Reading the interface of a minibinder against ZapA

Target, cell division protein ZapA from Oscillospiraceae: MANHIKIEILGAEYTIATSEEEEYVRRLAREINTQVSQLLDRDAKLSPNAALILTALGYADSFYKSEQSADHMRSQLSDYLEDAARARIELDDARRELEKTRRQLELVTKLAQNQEQRKG

Starting binder, 93 residues: NAIEKMGEALEEMRELLEEVKSAPDDIDSAREMRKELKENIEEMIKLILEANEKITTEEEYEEHMEIFDEWWDVSKKIRRKLGRYPFFEIIPD

Predicted starting complex, target first:
């Protein structure tokens, strides 16, 4: 169910309909105001509309850069998963070889015992 | 088993992508799709770690990674599509 939340951006009030929590939306509004105000303070020739456009570009840029970071982290996870799986595959192969060797040793031992009984 | 559950999570993510493509542009629909995405991501992360811990063959390794790679690509499409959804509307005076 949508909430109606009043926020203020650059001194103008807006009523926002959203499914998000009020505290979250107010935090977003504060962050936008902070960014826009900093731009206006740094450049007296910058219009409020231009400051909003630059702020929007900044958030769009941050989104795509975060996507690049996520792709990098996925690649690192894939490397970890490969290394972990290969180690387990090698361990499983070694266990199978060990079991084969143990069975062969048991057979040889029994054959040696049987030969001792015949000579006895 | 975890690899089979990974396949189910991938199919659910594929269904979500089709839902996102066809859903009406309203706030309640957008909120629900975002919730479903979050739940699927949390589940897949659990499943791939569980699957990887039990892998003993190259075939199992290749299978779980193929599912994860496809799942990643689908989840990325959903995130980009949802980023264009109207999660906020301005109410005129």
């Amino acid at each position: 169910m949508a909430n109606h939340i009043k926020i203020e951006i650059l001194g103008a009030e807006y009523t926002i309909a959203t499914s998000e929590e009020e505290e979250y939306v107010r935090r977003l509004a504060r962050e936008i105001n902070t960014q826009v105000s900093q731009l206006l303070d740094r450049d007296a020739k910058l219009s409020p509309n231009a400051a909003l456009i630059l702020t929007a570009l900044g958030y769009a840029d941050s989104f795509y850069k975060s996507e690049q970071s996520a792709d990098h982290m996925r690649s690192q996870l894939s490397d970890y998963l490969e290394d972990a799986a290969r180690a387990r595959i090698e361990l499983d192969d070694a266990r199978r070889e060990l079991e084969k060797t143990r069975r062969q040793l048991e057979l040889v031992t029994k054959l040696a015992q049987n030969q001792e009984q015949r000579k006895g | 088993n975890a690899i089979e559950k990974m396949g189910e999570a991938l199919e659910e993510m594929r269904e979500l992508l089709e839902e996102v493509k066809s859903a009406p542009d309203d706030i309640d629909s957008a909120r629900e799709m975002r919730k479903e995405l979050k739940e699927n991501i949390e589940e897949m992360i659990k499943l791939i770690l569980e699957a990887n811990e039990k892998i003993t063959t190259e075939e199992e390794y290749e299978e779980h990674m193929e599912i994860f790679d496809e799942w990643w690509d689908v989840s990325k499409k959903i995130r980009r599509k949802l980023g264009r959804y109207p999660f906020f509307e301005i109410i005129p005076d």

The site spans a ZapA strand around Thr15 to Thr18, the adjoining loop, and a long helical stretch from about Phe63 to Asp92. The binder meets it with its second and third helices, the loop between them, and its tail. All structures and outcomes here are model predictions, and experiments might show otherwise. Each variant is built on, and compared with, the best design so far. Edits are always in the binder, and target residues are marked ZapA.

Problem: What does Asp69→Asn do in the third helix?

Solution: The edit is predicted to be neutral and is not kept. A salt bridge to ZapA Arg74 becomes a hydrogen bond, suggesting that an uncharged polar partner suffices here.

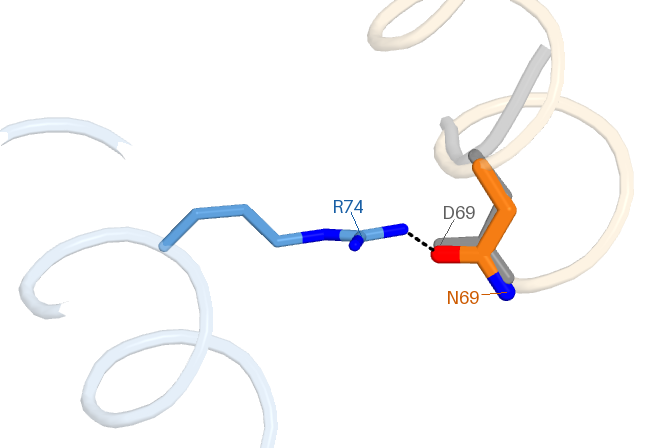
Asp69→Asn beside ZapA Arg74, with the old side chain gray, the new one orange and target residues blue. These views use one predicted model apiece and draw its polar contacts as dashes; a bond that most other predictions lack is treated as absent in the text.

Problem: How does Lys76→Asn in the third helix fare with Phe88→Tyr and Ile91→Tyr in the tail?

Solution: The variant is predicted to be deleterious and is dropped. The shorter, uncharged Asn76 loses the salt bridge to ZapA Asp71. Tyr88 keeps ZapA Ile16 but leaves Thr18 and Glu20, while Tyr91 holds ZapA Thr15 but leaves Ala17. Any of these losses could contribute.

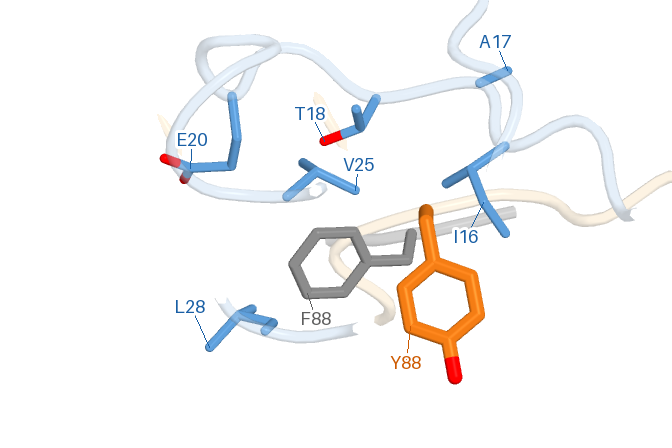
Phe88→Tyr near ZapA Ile16, Thr18, Glu20 and Leu28.

Problem: What follows from Glu58→Asp and Met65→Val in the third helix, plus Ile91→Val?

Solution: These edits are predicted to be deleterious together, so the start stands. Asp58 loses the salt bridge to ZapA Arg86, and Val65 no longer reaches ZapA Ser78 and Leu81. Val91 keeps its contacts and adds ZapA His4, so the shortened helix side chains are the likelier cause.

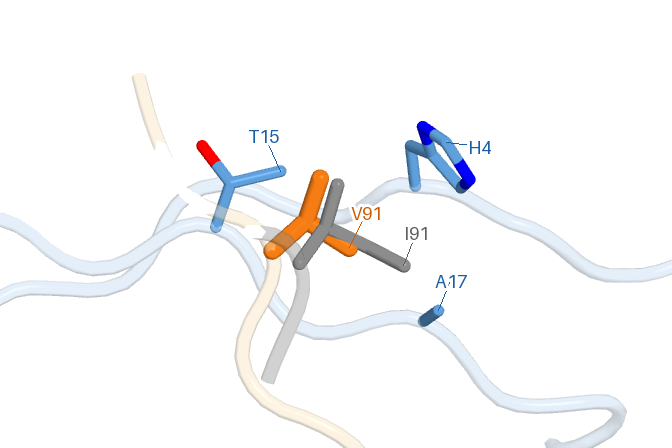
Ile91→Val with ZapA His4, Thr15 and Ala17.

Problem: What about Tyr61→Trp and Arg79→Lys in the third helix, with Glu89→Asn in the tail?

Solution: The combination is predicted to be strongly deleterious and is discarded. Lys79 loses the salt bridge to ZapA Glu67, while Asn89 retains the backbone hydrogen bond to ZapA Ala17. The larger Trp61 adds contact with ZapA Leu81 as binder Met65 loses it, which may reflect crowding.

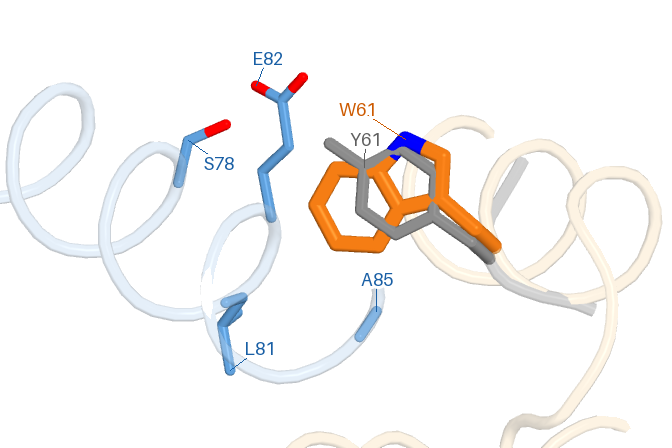
Tyr61→Trp with ZapA Ser78, Leu81, Glu82 and Ala85.

Problem: How does the design respond to Trp72→Leu in the third helix and Glu89→Ser?

Solution: The pair is predicted to be strongly deleterious and is not kept. The binder can no longer be placed reliably, so its new contacts are unknown. Trp72 lies against ZapA Ala70 and Arg74 and hydrogen-bonds to Asp71. Leucine offers neither its broad ring nor its donor, though Ser89 may also matter.

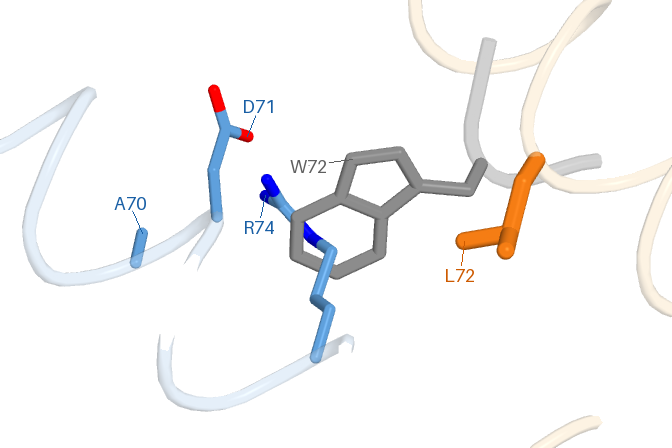
Trp72→Leu with ZapA Ala70, Asp71 and Arg74.

Problem: What happens with Asn52→Phe in the second helix?

Solution: This edit alone is predicted to be strongly deleterious, leaves the binding position uncertain, and is dropped. Asn52 hydrogen-bonds to ZapA Arg88 and the backbone of Leu81. A phenyl ring cannot replace the amide's bonds and is probably too bulky for the spot.

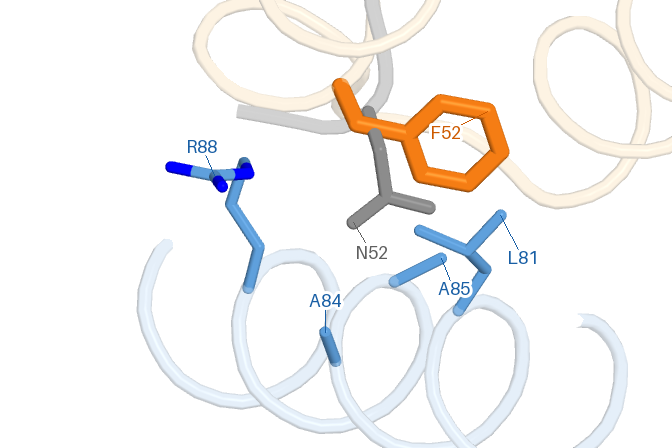
Asn52→Phe with ZapA Leu81, Ala84, Ala85 and Arg88.

Problem: What does Arg31→Tyr do in the second helix?

Solution: The edit is predicted to be beneficial, and this variant becomes the best design so far. Arg31 rests only on ZapA Ser19. Tyr31 covers ZapA Ser19 and Glu20 and hydrogen-bonds to Thr18 and the Glu20 backbone. A flat ring with a polar tip seems to suit this loop.

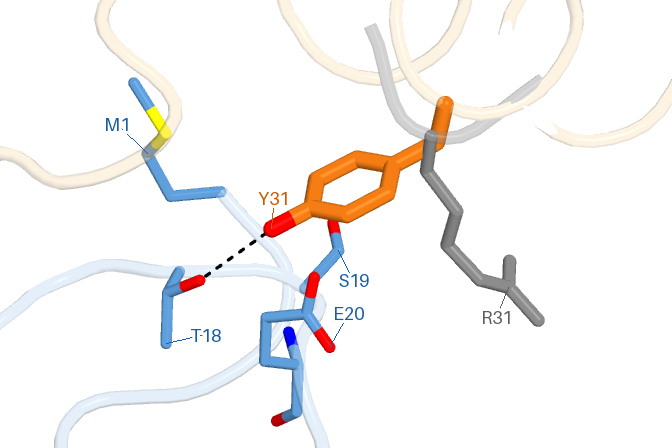
Arg31→Tyr with ZapA Met1, Thr18, Ser19 and Glu20.

Problem: With Tyr31 in place, what comes of Glu53→Lys in the second helix and Phe88→Tyr?

Solution: The variant is predicted to be neutral and is not adopted. Position 53 loses its backbone hydrogen bond to ZapA Arg88. Tyr88 retains ZapA Ile16, Thr18 and Glu20 but gives up Leu28. These losses appear affordable.

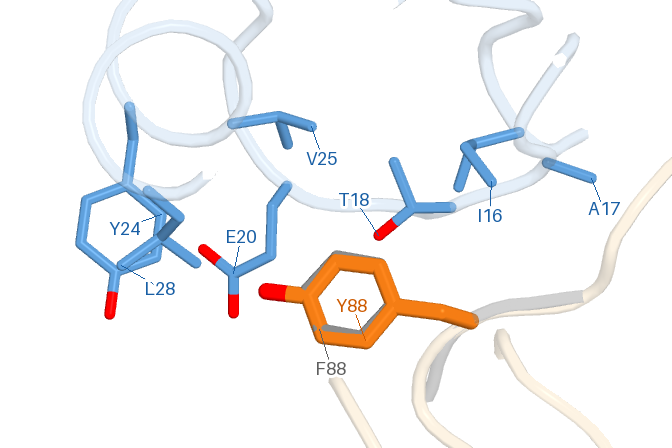
Phe88→Tyr among ZapA Ile16, Thr18, Glu20, Tyr24 and Leu28.

Problem: How do Tyr31→Asn and Phe88→Ile fare together?

Solution: They are predicted to be strongly deleterious, and both rings stay. Asn31 only hydrogen-bonds to ZapA Ser19, and Ile88 touches only ZapA Ile16. Neither reaches ZapA Thr18 or Glu20, so the smaller side chains probably leave this patch poorly covered.

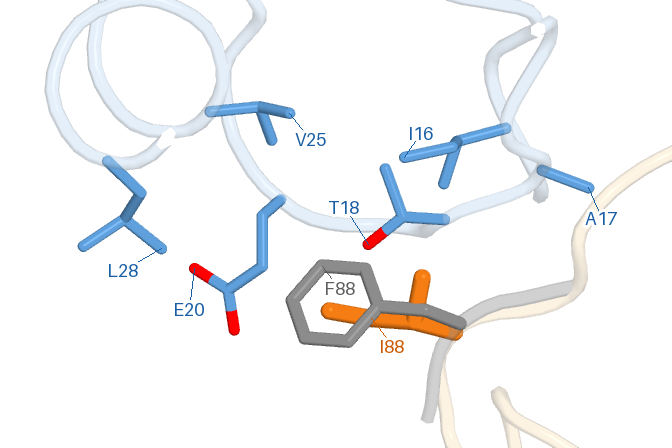
Phe88→Ile near ZapA Ile16, Thr18, Glu20 and Leu28.

Problem: What is the effect of Ile27→Pro in the second helix with Tyr61→Leu?

Solution: The effect is predicted to be neutral, and neither edit is kept. Position 27 only grazes ZapA Ser19 either way. Leu61 preserves packing on ZapA Glu82 and Ala85 and adds Arg86, so a ring seems optional there. Binder Tyr31 loses its hydrogen bonds, hinting that its packing matters more.

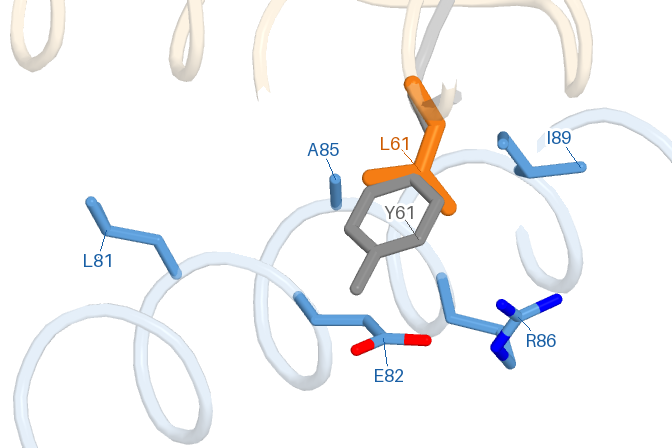
Tyr61→Leu with ZapA Glu82, Ala85 and Arg86.

Problem: What if Arg79→Ile accompanies Phe88→Tyr?

Solution: This pairing is predicted to be neutral and is set aside. Ile79 trades the salt bridge to ZapA Glu67 for nonpolar contact with Phe63. Binder Arg80 picks up ZapA Glu67, perhaps compensating. Tyr88 again leaves ZapA Leu28 but holds its other neighbors.

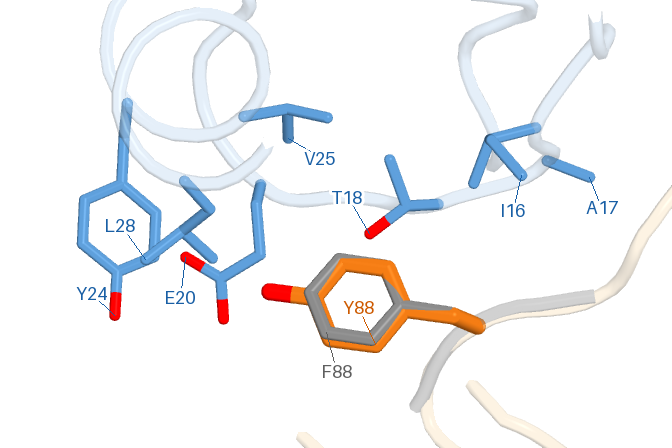
Phe88→Tyr beside ZapA Ile16, Thr18, Glu20 and Leu28.

Problem: How does the interface take Glu58→Tyr with Trp72→Glu?

Solution: The variant is predicted to be deleterious and is dropped. Tyr58 exchanges the salt bridge to ZapA Arg86 for packing on Ile89. Glu72 forms a salt bridge with ZapA Arg74 but loses Ala70 and Asp71. A charge pair may be a poor substitute for tryptophan's broad contact, although the edits are not separated.

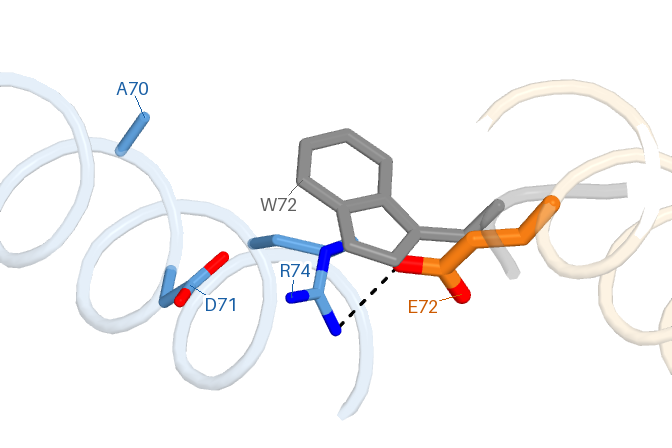
Trp72→Glu with ZapA Ala70, Asp71 and Arg74.

Problem: What does Ile91→Val do alone?

Solution: By itself it is predicted to be neutral, and Ile91 stays. Valine packs on the same ZapA His4, Thr15 and Ala17 and keeps the backbone hydrogen bond to Thr15. Both side chains are beta-branched, a shape that generally suits strand pairing.

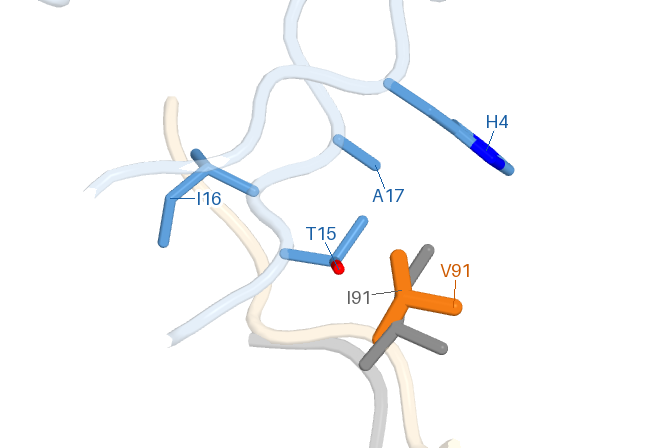
Ile91→Val with ZapA His4, Thr15, Ile16 and Ala17.

Problem: What results from Ile55→Gln in the connecting loop and Met65→Thr?

Solution: The result is predicted to be strongly deleterious, so neither edit carries forward. Gln55 loses packing on ZapA Ile89 and a backbone hydrogen bond to Arg88. Thr65 falls away from ZapA Ser78 and Leu81, and binder Ile48 and Asn52 also lose contacts with that leucine. Polar replacements probably suit this hydrophobic stretch poorly.

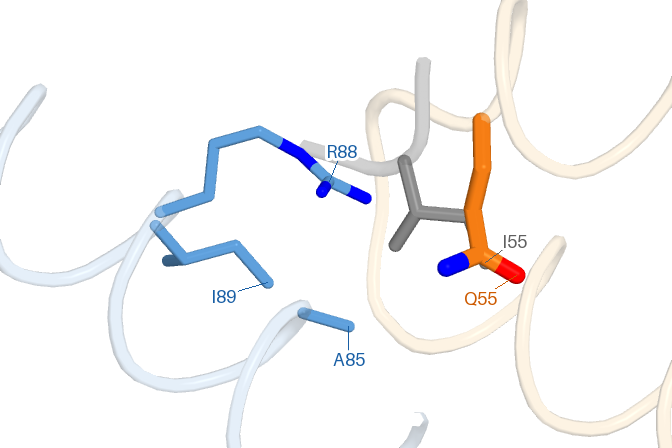
Ile55→Gln with ZapA Ala85, Arg88 and Ile89.

Problem: How do Ile27→Leu, Ile55→Leu and Ile91→Val combine?

Solution: Together they are predicted to be neutral and are not retained. Leu27 reaches ZapA Ala17, and Val91 matches the old contacts. Leu55 loses the backbone bond to ZapA Arg88 but packs on Ala85 and Ile89, suggesting that nonpolar character matters more here than exact shape.

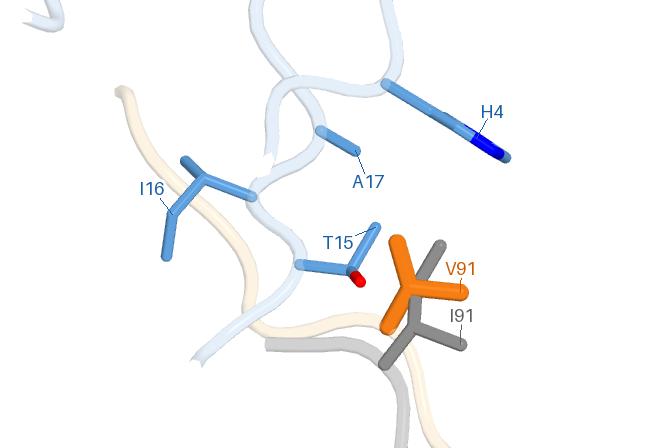
Ile91→Val against ZapA His4, Thr15, Ile16 and Ala17.

Problem: What comes of Ile55→Val with Gly83→Arg in the third helix?

Solution: The pair is predicted to be beneficial and joins Tyr31 in the best design so far. Gly83 has no lasting target contact, whereas Arg83 lies against ZapA Phe63 and Tyr64 and hydrogen-bonds to the latter. Val55 packs on ZapA Ala85 and Ile89, much as leucine does in a neutral variant. Position 83 is thus the likelier source of the gain, though it is not tested alone.

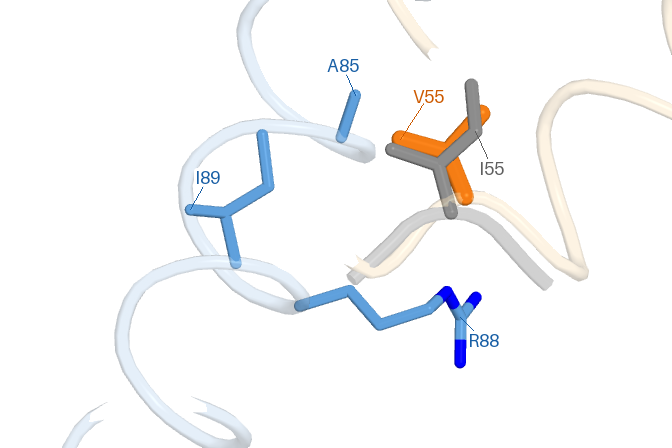
Ile55→Val with ZapA Ala85, Arg88 and Ile89.

Problem: How does this design respond to Ile27→Tyr and, in the connecting loop, Thr56→Phe?

Solution: The variant is predicted to be strongly deleterious, yields no dependable model of the complex, and is discarded. Beforehand, Ile27 fits against ZapA Ala17, Thr18 and Ser19, and Thr56 against ZapA Arg88 and Asp92. Either ring might be too large, but there are no contacts to show which.

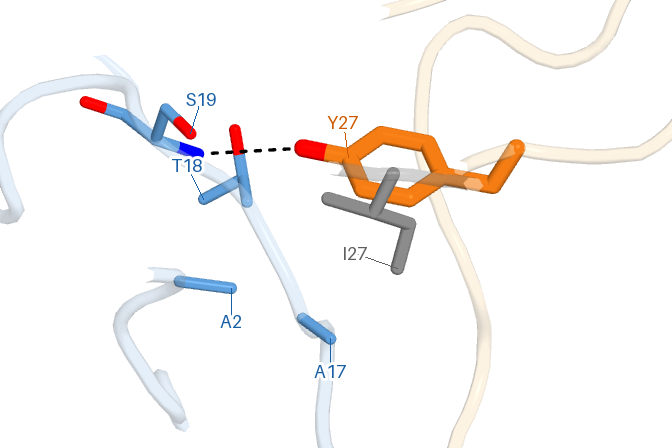
Ile27→Tyr with ZapA Ala2, Ala17, Thr18 and Ser19.

Problem: What do Lys77→Gln and Arg83→Tyr in the third helix do with Phe87→Pro in the tail?

Solution: These edits are predicted to be beneficial, and all are kept. Position 77 stays clear of the target, and Pro87 preserves the backbone hydrogen bond to ZapA Thr18. Tyr83 packs on ZapA Phe63 and leaves Tyr64, which binder Arg80 now touches, while binder Phe88 regains ZapA Leu28. Aromatic packing or a stiffer tail may help, but the contacts do not single out a cause.

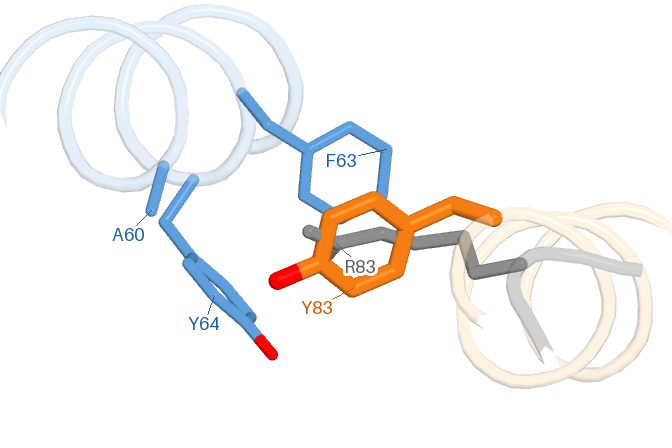
Arg83→Tyr with ZapA Ala60, Phe63 and Tyr64.

This variant is the best overall, predicted to be far better than the start and with a confidently modelled interface. It carries Arg31→Tyr, Ile55→Val, Lys77→Gln, Gly83→Tyr and Phe87→Pro.

Final sequence: NAIEKMGEALEEMRELLEEVKSAPDDIDSAYEMRKELKENIEEMIKLILEANEKVTTEEEYEEHMEIFDEWWDVSKQIRRKLYRYPPFEIIPD

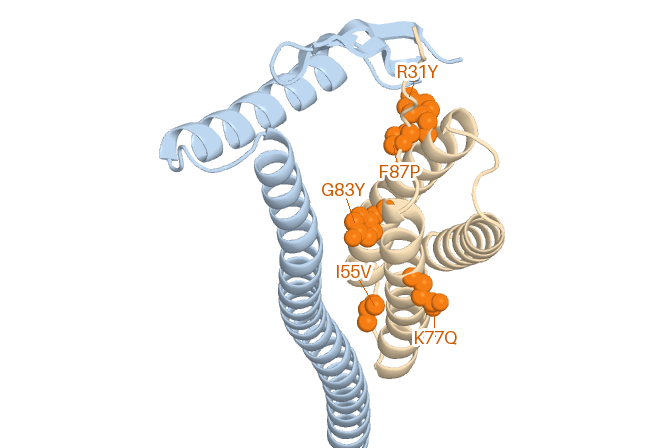
The final complex, with ZapA pale blue, the binder pale orange and side chains that differ from the start as orange spheres.

At the ZapA strand and loop, the predictions favor tyrosine at binder position 31, an aromatic ring at 88, and isoleucine or valine at 91, with the tail backbone paired to ZapA Thr15 and Ala17.

Along the ZapA helix, they favor asparagine at binder position 52 and methionine at 65 beside ZapA Leu81, an aliphatic side chain at 55 against ZapA Ile89, tryptophan at 72, and a large side chain such as tyrosine at 83 against ZapA Phe63. Some salt bridges, including those from binder positions 69 and 79, appear replaceable.

The clearest thing to avoid is phenylalanine at binder position 52. On the weaker evidence of combined edits, the predictions also disfavor shrinking 31, 65, 72 or 88, making 55 polar, placing tryptophan at 61, and adding rings at 27 and 56 together.